# Minibinder mutations at the interface with a CheW-like domain

The target is a CheW-like domain-containing protein from Gammaproteobacteria.

Target sequence: MSSQSLDCYIIPSEPKPILLPVECVAEVVAQPVIDKLEKAPAKWMQGHVNWKGQRLPVMSYAGLLGTASDGKERPDPHLVVLNPIPNAARKAYSSLLCFGDIKRVTVEPNLEFGAPPQGGDRRYVEAVIKLGDKEFVVPKLTALSVAFAYF

Starting binder sequence: MDDDEDYERRVAVIDRAAEELGGEVPDPRLKFRLQFAKYYALEQLRKGASEEEAIRRFREFIDEARRAAQ

This is the structural model for those sequences.
């Protein structure tokens, strides 16, 4: 058991929660005030938020995968502000909208992989990780950075 | 802006170390472990490790992952 474990967030999503390193996240903001798009080109484009004097795009990851149940307001919204992604073409903050509690977990580097999620857009999935009897989706961050550029 | 500058500085350190690995990684499992290693090293730098120590741990992580992939 190496001392090379990594702190991660577990972020609610559909059909499975997201696993992201804590270093991917600049801030978690409860009850965000989102300027919704009047004519959104796609359901995953939720709008924009003002954060620390910057206007950030807000994305639904489940919407991007095509797995979001749908359209109804859900309780306990949180904004997950993402740090600029290393080696991405744009050095810009961005964000994900999620509903429910965000938890922390420590992850060992020798991970067990699961099958890619069915019915989702696999271009945006880096891996599915098993932790015990639960599965988590690791987003493909470089693909997210490209999607954020279309806002 | 201190947090933004610190993050960018830490990313620059790790990106330079990753470039020294010599380019593309074709194995998807190694690709994921490389991303994991980058975020691990960023965390170590935030927690006060020196640049030398963080780069050493990054390289050890990658070497271990390469051995496990064989």
């Amino acid at each position: 058991m190496s001392s090379q474990s990594l702190d991660c967030y577990i972020i609610p999503s559909e059909p499975k929660p997201i696993l992201l390193p804590v270093e991917c996240v600049a801030e978690v903001v409860a009850q965000p005030v989102i300027d919704k798009l009047e004519k959104a080109p796609a359901k995953w484009m939720q709008g924009h938020v003002n954060w620390k004097g910057q206007r950030l795009p807000v994305m639904s990851y489940a919407g991007l995968l095509g797995t979001a149940s749908d359209g109804k307001e859900r309780p306990d919204p949180h904004l997950v502000v993402l740090n600029p992604i290393p080696n991405a073409a744009r050095k810009a903050y961005s964000s994900l909208l999620c509903f429910g509690d965000i938890k922390r977990v420590t992850v060992e580097p020798n991970l067990e992989f699961g099958a890619p999620p069915q019915g989702g857009d696999r271009r945006y999935v880096e891996a599915v990780i098993k932790l015990g009897d639960k599965e988590f989706v690791v987003p493909k961050l470089t693909a997210l950075s490209v999607a954020f550029a279309y806002f | 802006m201190d947090d933004d500058e610190d993050y960018e500085r830490r990313v620059a350190v790790i990106d330079r170390a990753a470039e020294e690995l010599g380019g593309e990684v074709p194995d998807p499992r190694l690709k994921f472990r490389l991303q994991f290693a980058k975020y691990y090293a960023l965390e170590q730098l935030r927690k006060g490790a020196s640049e030398e120590e963080a780069i050493r741990r990054f390289r050890e992580f990658i070497d271990e992952a390469r051995r496990a992939a064989q």

All structures and outcomes here are computed rather than measured, so every statement about binding is a prediction from a modelled interface.

## The aromatic face of helix 2

Mutant 1 applies p.Ile14Val + p.Tyr39Ala to the starting binder, which serves as the reference, or best design so far. Ile14 has no steady contact, whereas Tyr39 lies against target Leu6, Pro21, Glu23, Cys24, Pro86 and Leu141. The mutant comes out behind in the prediction. Val14 grazes target Pro86, and Ala39 retains only target Leu6 and Pro21. New polar contacts elsewhere apparently cannot make up for the missing ring, although the mutations are not separated here.

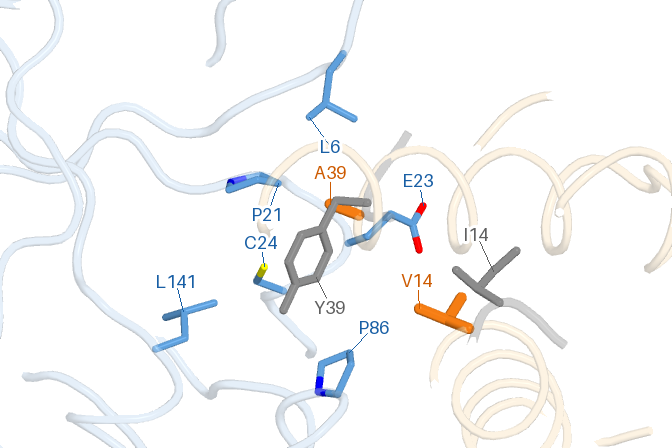
Binder p.Tyr39Ala + p.Ile14Val near target Leu6, Pro21, Glu23 and Pro86, with old side chains gray, new ones orange and target residues blue. These views use one predicted model apiece and draw its polar contacts as dashes; the description keeps to bonds found in a majority of the models.

Mutant 2, p.Phe32Val, replaces a ring resting on target Leu111, Phe113, Glu126, Ala127, Ile129 and Val138. It is expected to be a weaker binder. Valine loses target Leu111, Ile129 and Val138, probably because it is too short to span this largely nonpolar patch.

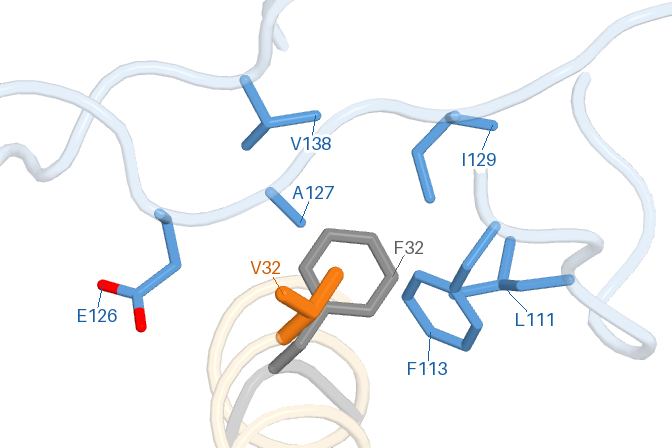
Binder p.Phe32Val with target Leu111, Phe113, Ile129 and Val138.

## Helix 1 and the adjoining helix 2 surface

Mutant 3 carries p.Tyr7Leu + p.Arg29Ala. Tyr7 packs against target Asn83 and Pro84 and hydrogen-bonds to the latter's backbone, while Arg29 has no stable partner. The pair is predicted to diminish binding sharply, and the binder cannot be placed reliably. Leucine's inability to form that hydrogen bond is a plausible cause, but the Arg29 mutation may contribute.

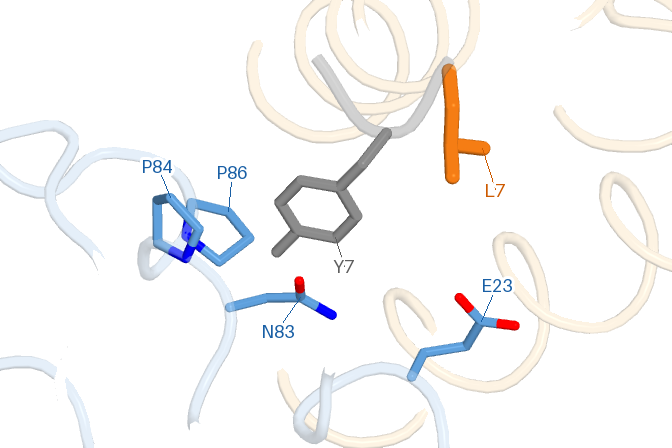
Binder p.Tyr7Leu, overlaid on the reference pose, near target Asn83 and Pro84.

In mutant 4, p.Arg10Leu + p.Phe36Met, the original arginine forms a salt bridge with target Glu23, and the phenylalanine contacts target Leu6, Val107, Pro109 and Leu111. The modelled interface deteriorates severely, leaving the binder's position uncertain. Either the lost charge pair or the exchange of a rigid ring for a flexible chain could be responsible.

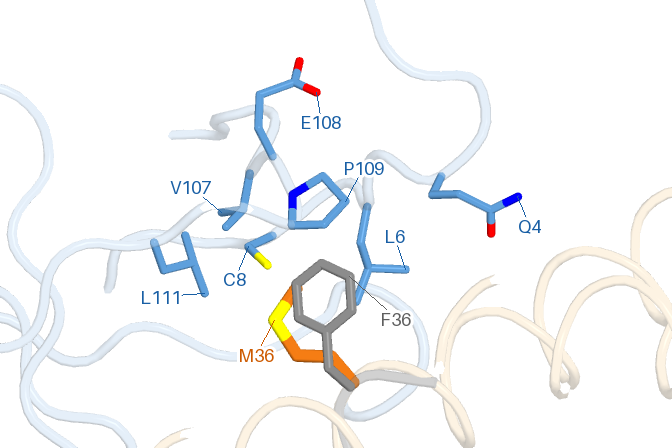
Binder p.Phe36Met with target Leu6, Val107, Pro109 and Leu111.

Mutant 5, p.Arg10Met + p.Arg29Lys, alters the same partner of target Glu23 along with the unengaged Arg29. It comes out far behind in the prediction, with no dependable binding mode. Because lysine preserves the charge at position 29, suspicion falls on Arg10, whose salt bridge neither methionine nor leucine can supply.

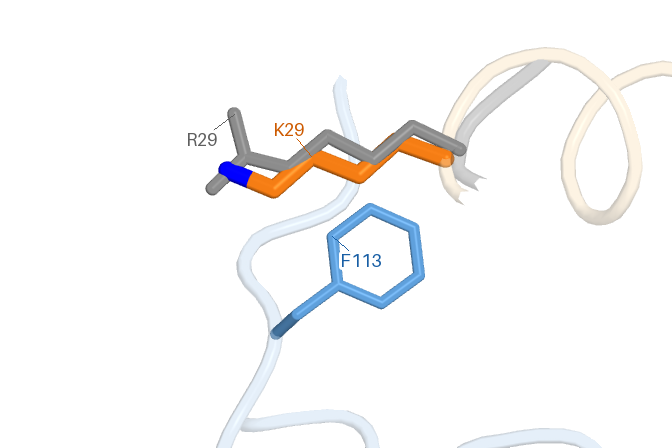
Binder p.Arg29Lys beside target Phe113.

Mutant 6 is p.Tyr39Met, at the ring that covers the target surface around Pro21 and Cys24. This is expected to reduce affinity greatly, and the model settles on no clear arrangement. Hydrophobicity alone seems insufficient here, since neither methionine nor alanine offers tyrosine's broad, flat face.

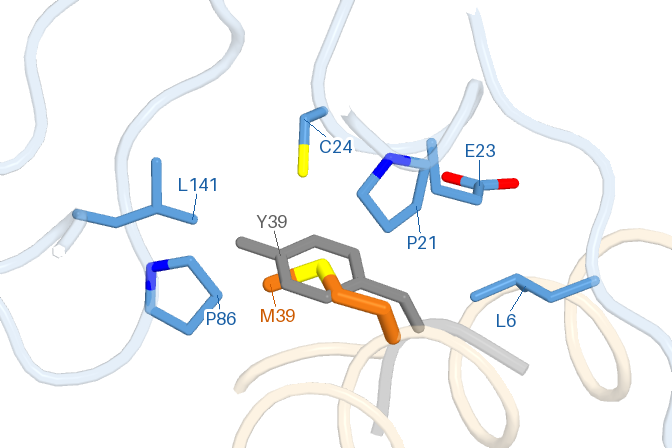
Binder p.Tyr39Met with target Leu6, Pro21, Cys24 and Pro86.

Mutant 7, p.Val11Ala, shortens a side chain that sits on target Pro86. It is predicted to diminish binding substantially. Ala11 has no persistent contact, suggesting that this small nonpolar junction helps hold helix 1 against the target loop.

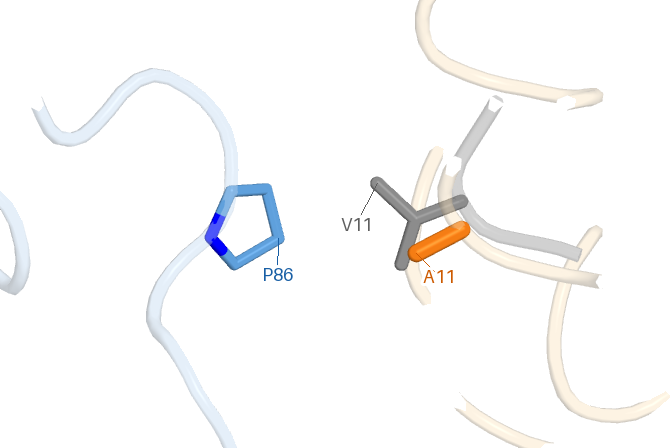
Binder p.Val11Ala beside target Pro86.

Mutant 8 combines p.Asp4Ile + p.Tyr7Met. Asp4 packs and hydrogen-bonds with target Tyr93, and Tyr7 engages target Asn83 and Pro84. A much weaker binder is expected, with no trustworthy placement. Both replacements lack their predecessors' hydrogen-bonding groups, which may explain the result, though their shares are unknown.

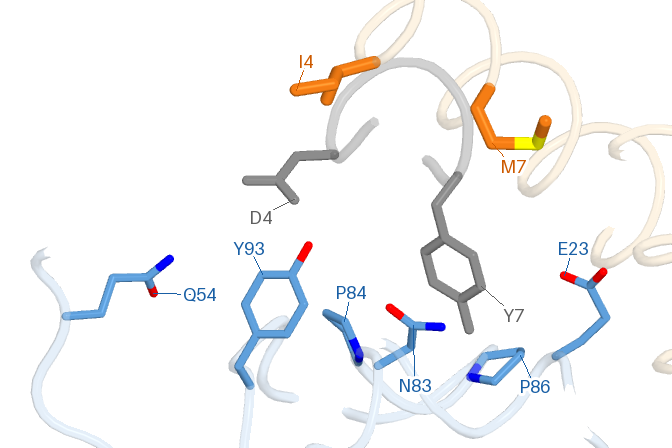
Binder p.Asp4Ile + p.Tyr7Met, overlaid on the reference pose, near target Asn83, Pro84 and Tyr93.

Mutant 9, p.Phe32Ile, returns to the ring on the target patch bounded by Leu111, Phe113 and Val138. The modelled interface deteriorates markedly. Isoleucine, like valine, reaches only target Phe113, Glu126 and Ala127, and the salt bridge from binder Lys47 to target Asp7 also disappears. Both branched side chains appear to lack the necessary reach, but the contacts do not clearly explain why the larger fares worse.

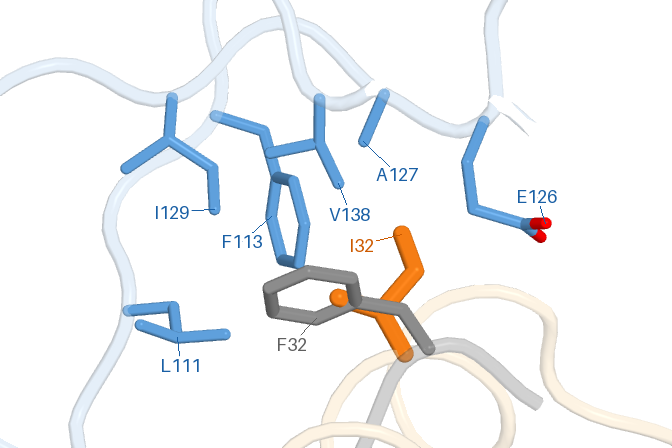
Binder p.Phe32Ile with target Leu111, Phe113, Glu126 and Val138.

## Helix 3 and the surrounding contacts

Mutant 10 introduces p.Gln35Leu + p.Phe61Trp. Gln35 only brushes target Glu126, and Phe61 touches target Gln4 and Pro109. The combination is predicted to boost binding and becomes the reference. Leu35 packs against target Glu126, while Trp61 covers target Gln4, Ser5, Leu6, Val107, Glu108 and Pro109 and makes a backbone hydrogen bond with Gln4. Binder Phe36 trades target Pro109 for Leu19, Pro21 and Val138. The larger indole plausibly bridges the target's N-terminal segment and the Pro109 region, although neither mutation is tested alone.

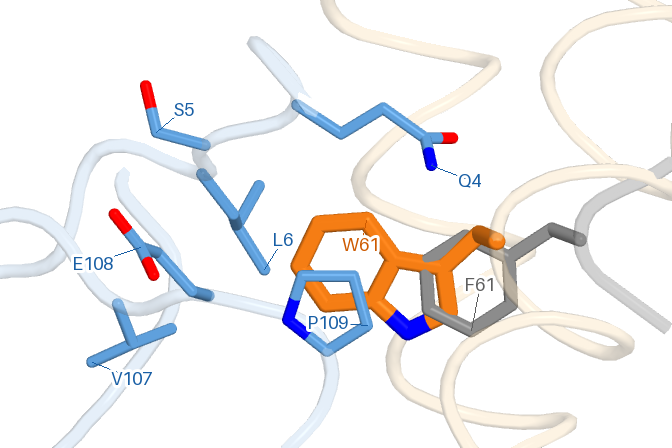
Binder p.Phe61Trp with target Gln4, Leu6, Val107 and Pro109.

Mutant 11, p.Arg46Leu + p.Trp61Phe, replaces an arginine salt-bridged to target Glu23 and the tryptophan spanning target Gln4 and Pro109. Against the new reference it comes out far behind in the prediction, and its placement is unresolved. Phe61 is compatible with a defined complex in the starting design, so losing the Arg46 charge probably adds to any cost of the smaller ring.

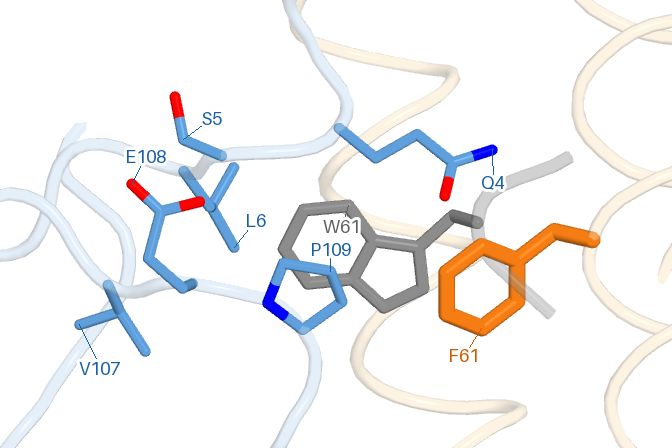
Binder p.Trp61Phe with target Gln4, Leu6, Val107 and Pro109.

Mutant 12 is p.Val11Ala + p.Arg29Asp. Val11 rests on target Pro86, and in this reference Arg29 lies against target Phe113. The mutations are expected to reduce affinity. Each replacement only skims its partner, consistent with both being too short. The result echoes mutant 7, though less severely, and leaves the role of position 29 open.

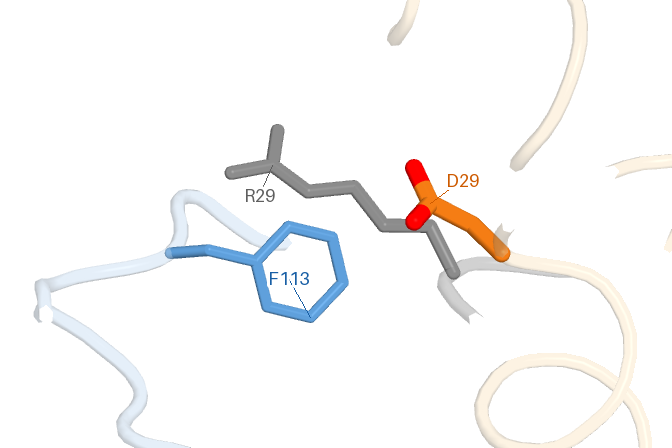
Binder p.Arg29Asp beside target Phe113.

Mutant 13 tests p.Tyr39Ala alone, at the ring extending from target Leu6 to Pro86. It is expected to be a far weaker binder. Alanine again keeps only target Leu6 and Pro21, and binder Lys47 and Trp61 lose target Asp7 and Ser5, respectively. This isolates the cost of removing Tyr39 and suggests that the ring also steadies other contacts.

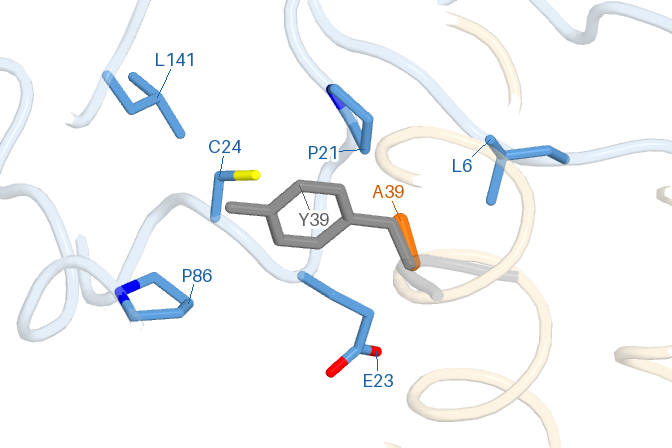
Binder p.Tyr39Ala with target Leu6, Pro21, Cys24 and Leu141.

Mutant 14 carries p.Phe36Ser + p.Trp61Met. Phe36 contacts target Leu6, Leu19, Pro21, Val107, Leu111 and Val138, and Trp61 shares Leu6 and Val107 with it. The modelled interface deteriorates greatly. Ser36 scarcely reaches target Leu6, and Met61 lies on target Met1 and Gln4. Removing both rings probably leaves the nonpolar surface between them poorly covered.

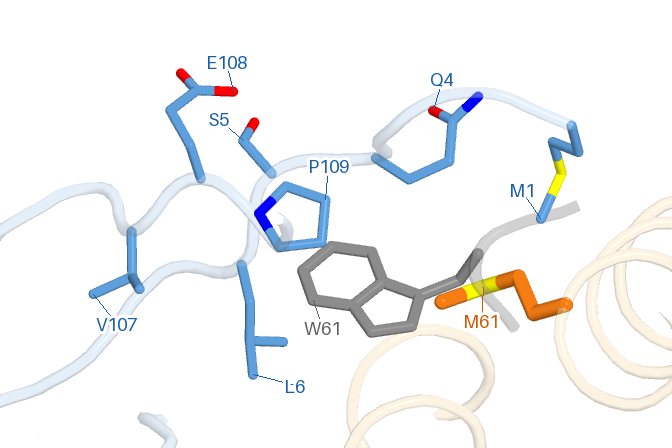
Binder p.Trp61Met with target Met1, Gln4, Leu6 and Pro109.

Mutant 15, p.Glu60Asp, concerns a residue in glancing contact with target Gln4. Predicted binding is essentially unchanged, so the reference stands. Asp60 gains a backbone hydrogen bond with target Gln4, while binder Trp61 loses target Val107. These changes may offset each other, or both may be minor.

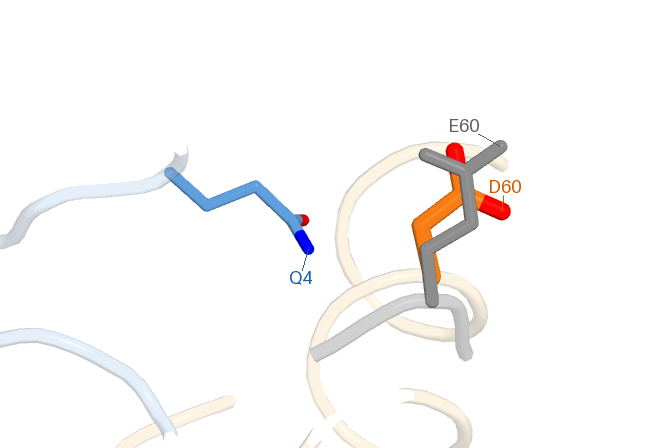
Binder p.Glu60Asp beside target Gln4.

Mutant 16, p.Glu64Ala, removes a carboxylate from a residue that hydrogen-bonds to target Ser2 and Gln4 and packs against Ser2 and Pro109. It comes out level in the prediction and is not retained. Ala64 keeps only target Pro109, and binder Trp61 loses its hydrogen bond to target Gln4. Polar contacts with this probably mobile terminus seem to add little.

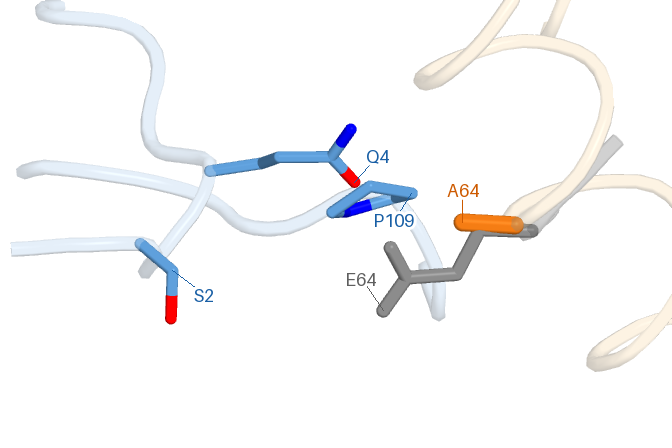
Binder p.Glu64Ala with target Ser2, Gln4 and Pro109.

## Charged positions facing target Lys91 and Glu23

Mutant 17, p.Glu8Arg, reverses the charge of a residue salt-bridged to target Lys91. The mutation is expected to enhance affinity, and this mutant becomes the reference. Arg8 hydrogen-bonds to the backbone of target Lys91, while binder Phe36 loses target Leu19. A backbone carbonyl may be a steadier partner than a flexible lysine side chain, but the contacts alone do not account for the gain.

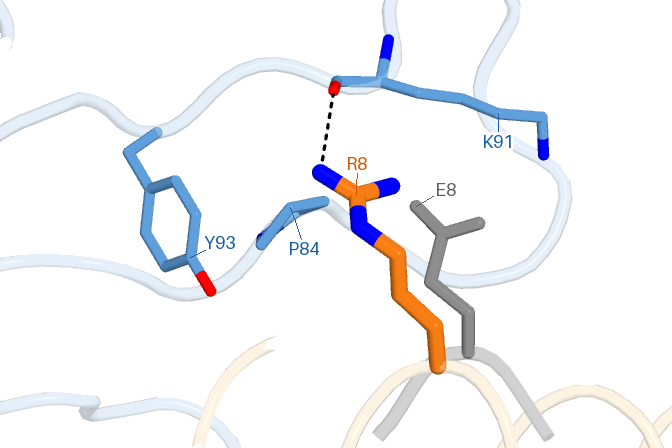
Binder p.Glu8Arg with target Pro84, Lys91 and Tyr93.

Mutant 18 is p.Glu43Gln + p.Glu64Ala. Glu43 hydrogen-bonds to the backbone of target Asp7 despite lying near the like charges of target Asp7 and Glu23, and Glu64 now touches only target Pro109. The pair is predicted to diminish binding. Gln43 keeps the backbone bond and adds another to target Glu23, and Ala64 stays on target Pro109, but binder Arg8 and Trp61 lose their hydrogen bonds. Since p.Glu64Ala is neutral in the previous reference, position 43 is the likelier cause, although its local contacts do not show why.

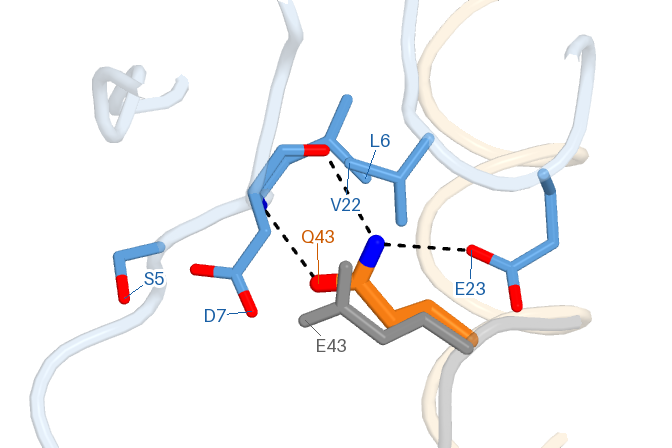
Binder p.Glu43Gln with target Leu6, Asp7 and Glu23.

## Requirements of the target surface

The best design is mutant 17, which carries p.Glu8Arg + p.Gln35Leu + p.Phe61Trp. It comes out far ahead of the starting design in the prediction, with a confidently modelled interface.

Final binder sequence: MDDDEDYRRRVAVIDRAAEELGGEVPDPRLKFRLLFAKYYALEQLRKGASEEEAIRRFREWIDEARRAAQ

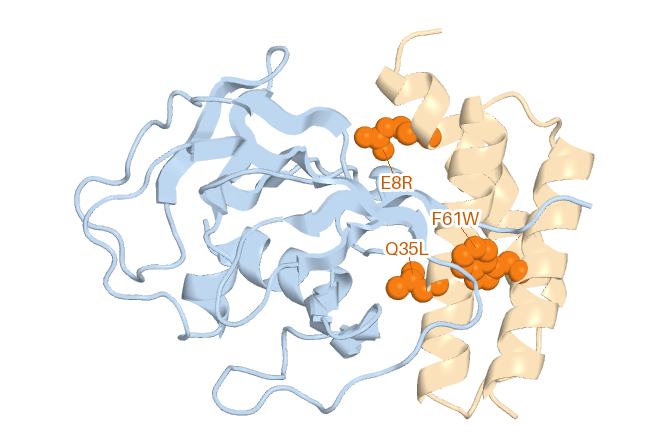
The final complex, with the target pale blue, the binder pale orange and side chains that differ from the start as orange spheres.

The predictions favor large aromatic side chains across the target's nonpolar surface. Binder Phe32 covers the target patch of Leu111, Phe113, Ile129 and Val138, and Tyr39 covers target Leu6, Pro21, Cys24 and Pro86. Single mutations support both. Paired mutations also point to Phe36 over target Leu6 and Val107, and to Trp61 between target Gln4 and Pro109, accompanied by Leu35 at target Glu126.

Around this core, the models favor binder Val11 against target Pro86 and Arg8 at the target Lys91 backbone. Less directly, they support positive charge at binder Arg10 and Arg46 facing target Glu23, and hydrogen-bonding side chains at binder Asp4 and Tyr7 facing target Tyr93 and Pro84. Binder positions 60 and 64 tolerate the shorter residues tried.

The predictions argue against replacing the core rings with small or aliphatic side chains, trimming Val11, or removing the arginines around target Glu23. They also caution against judging charges by proximity alone: giving up the Glu8 salt bridge is predicted to help, whereas the mutant that relieves the apparent repulsion at Glu43 is expected to bind more weakly.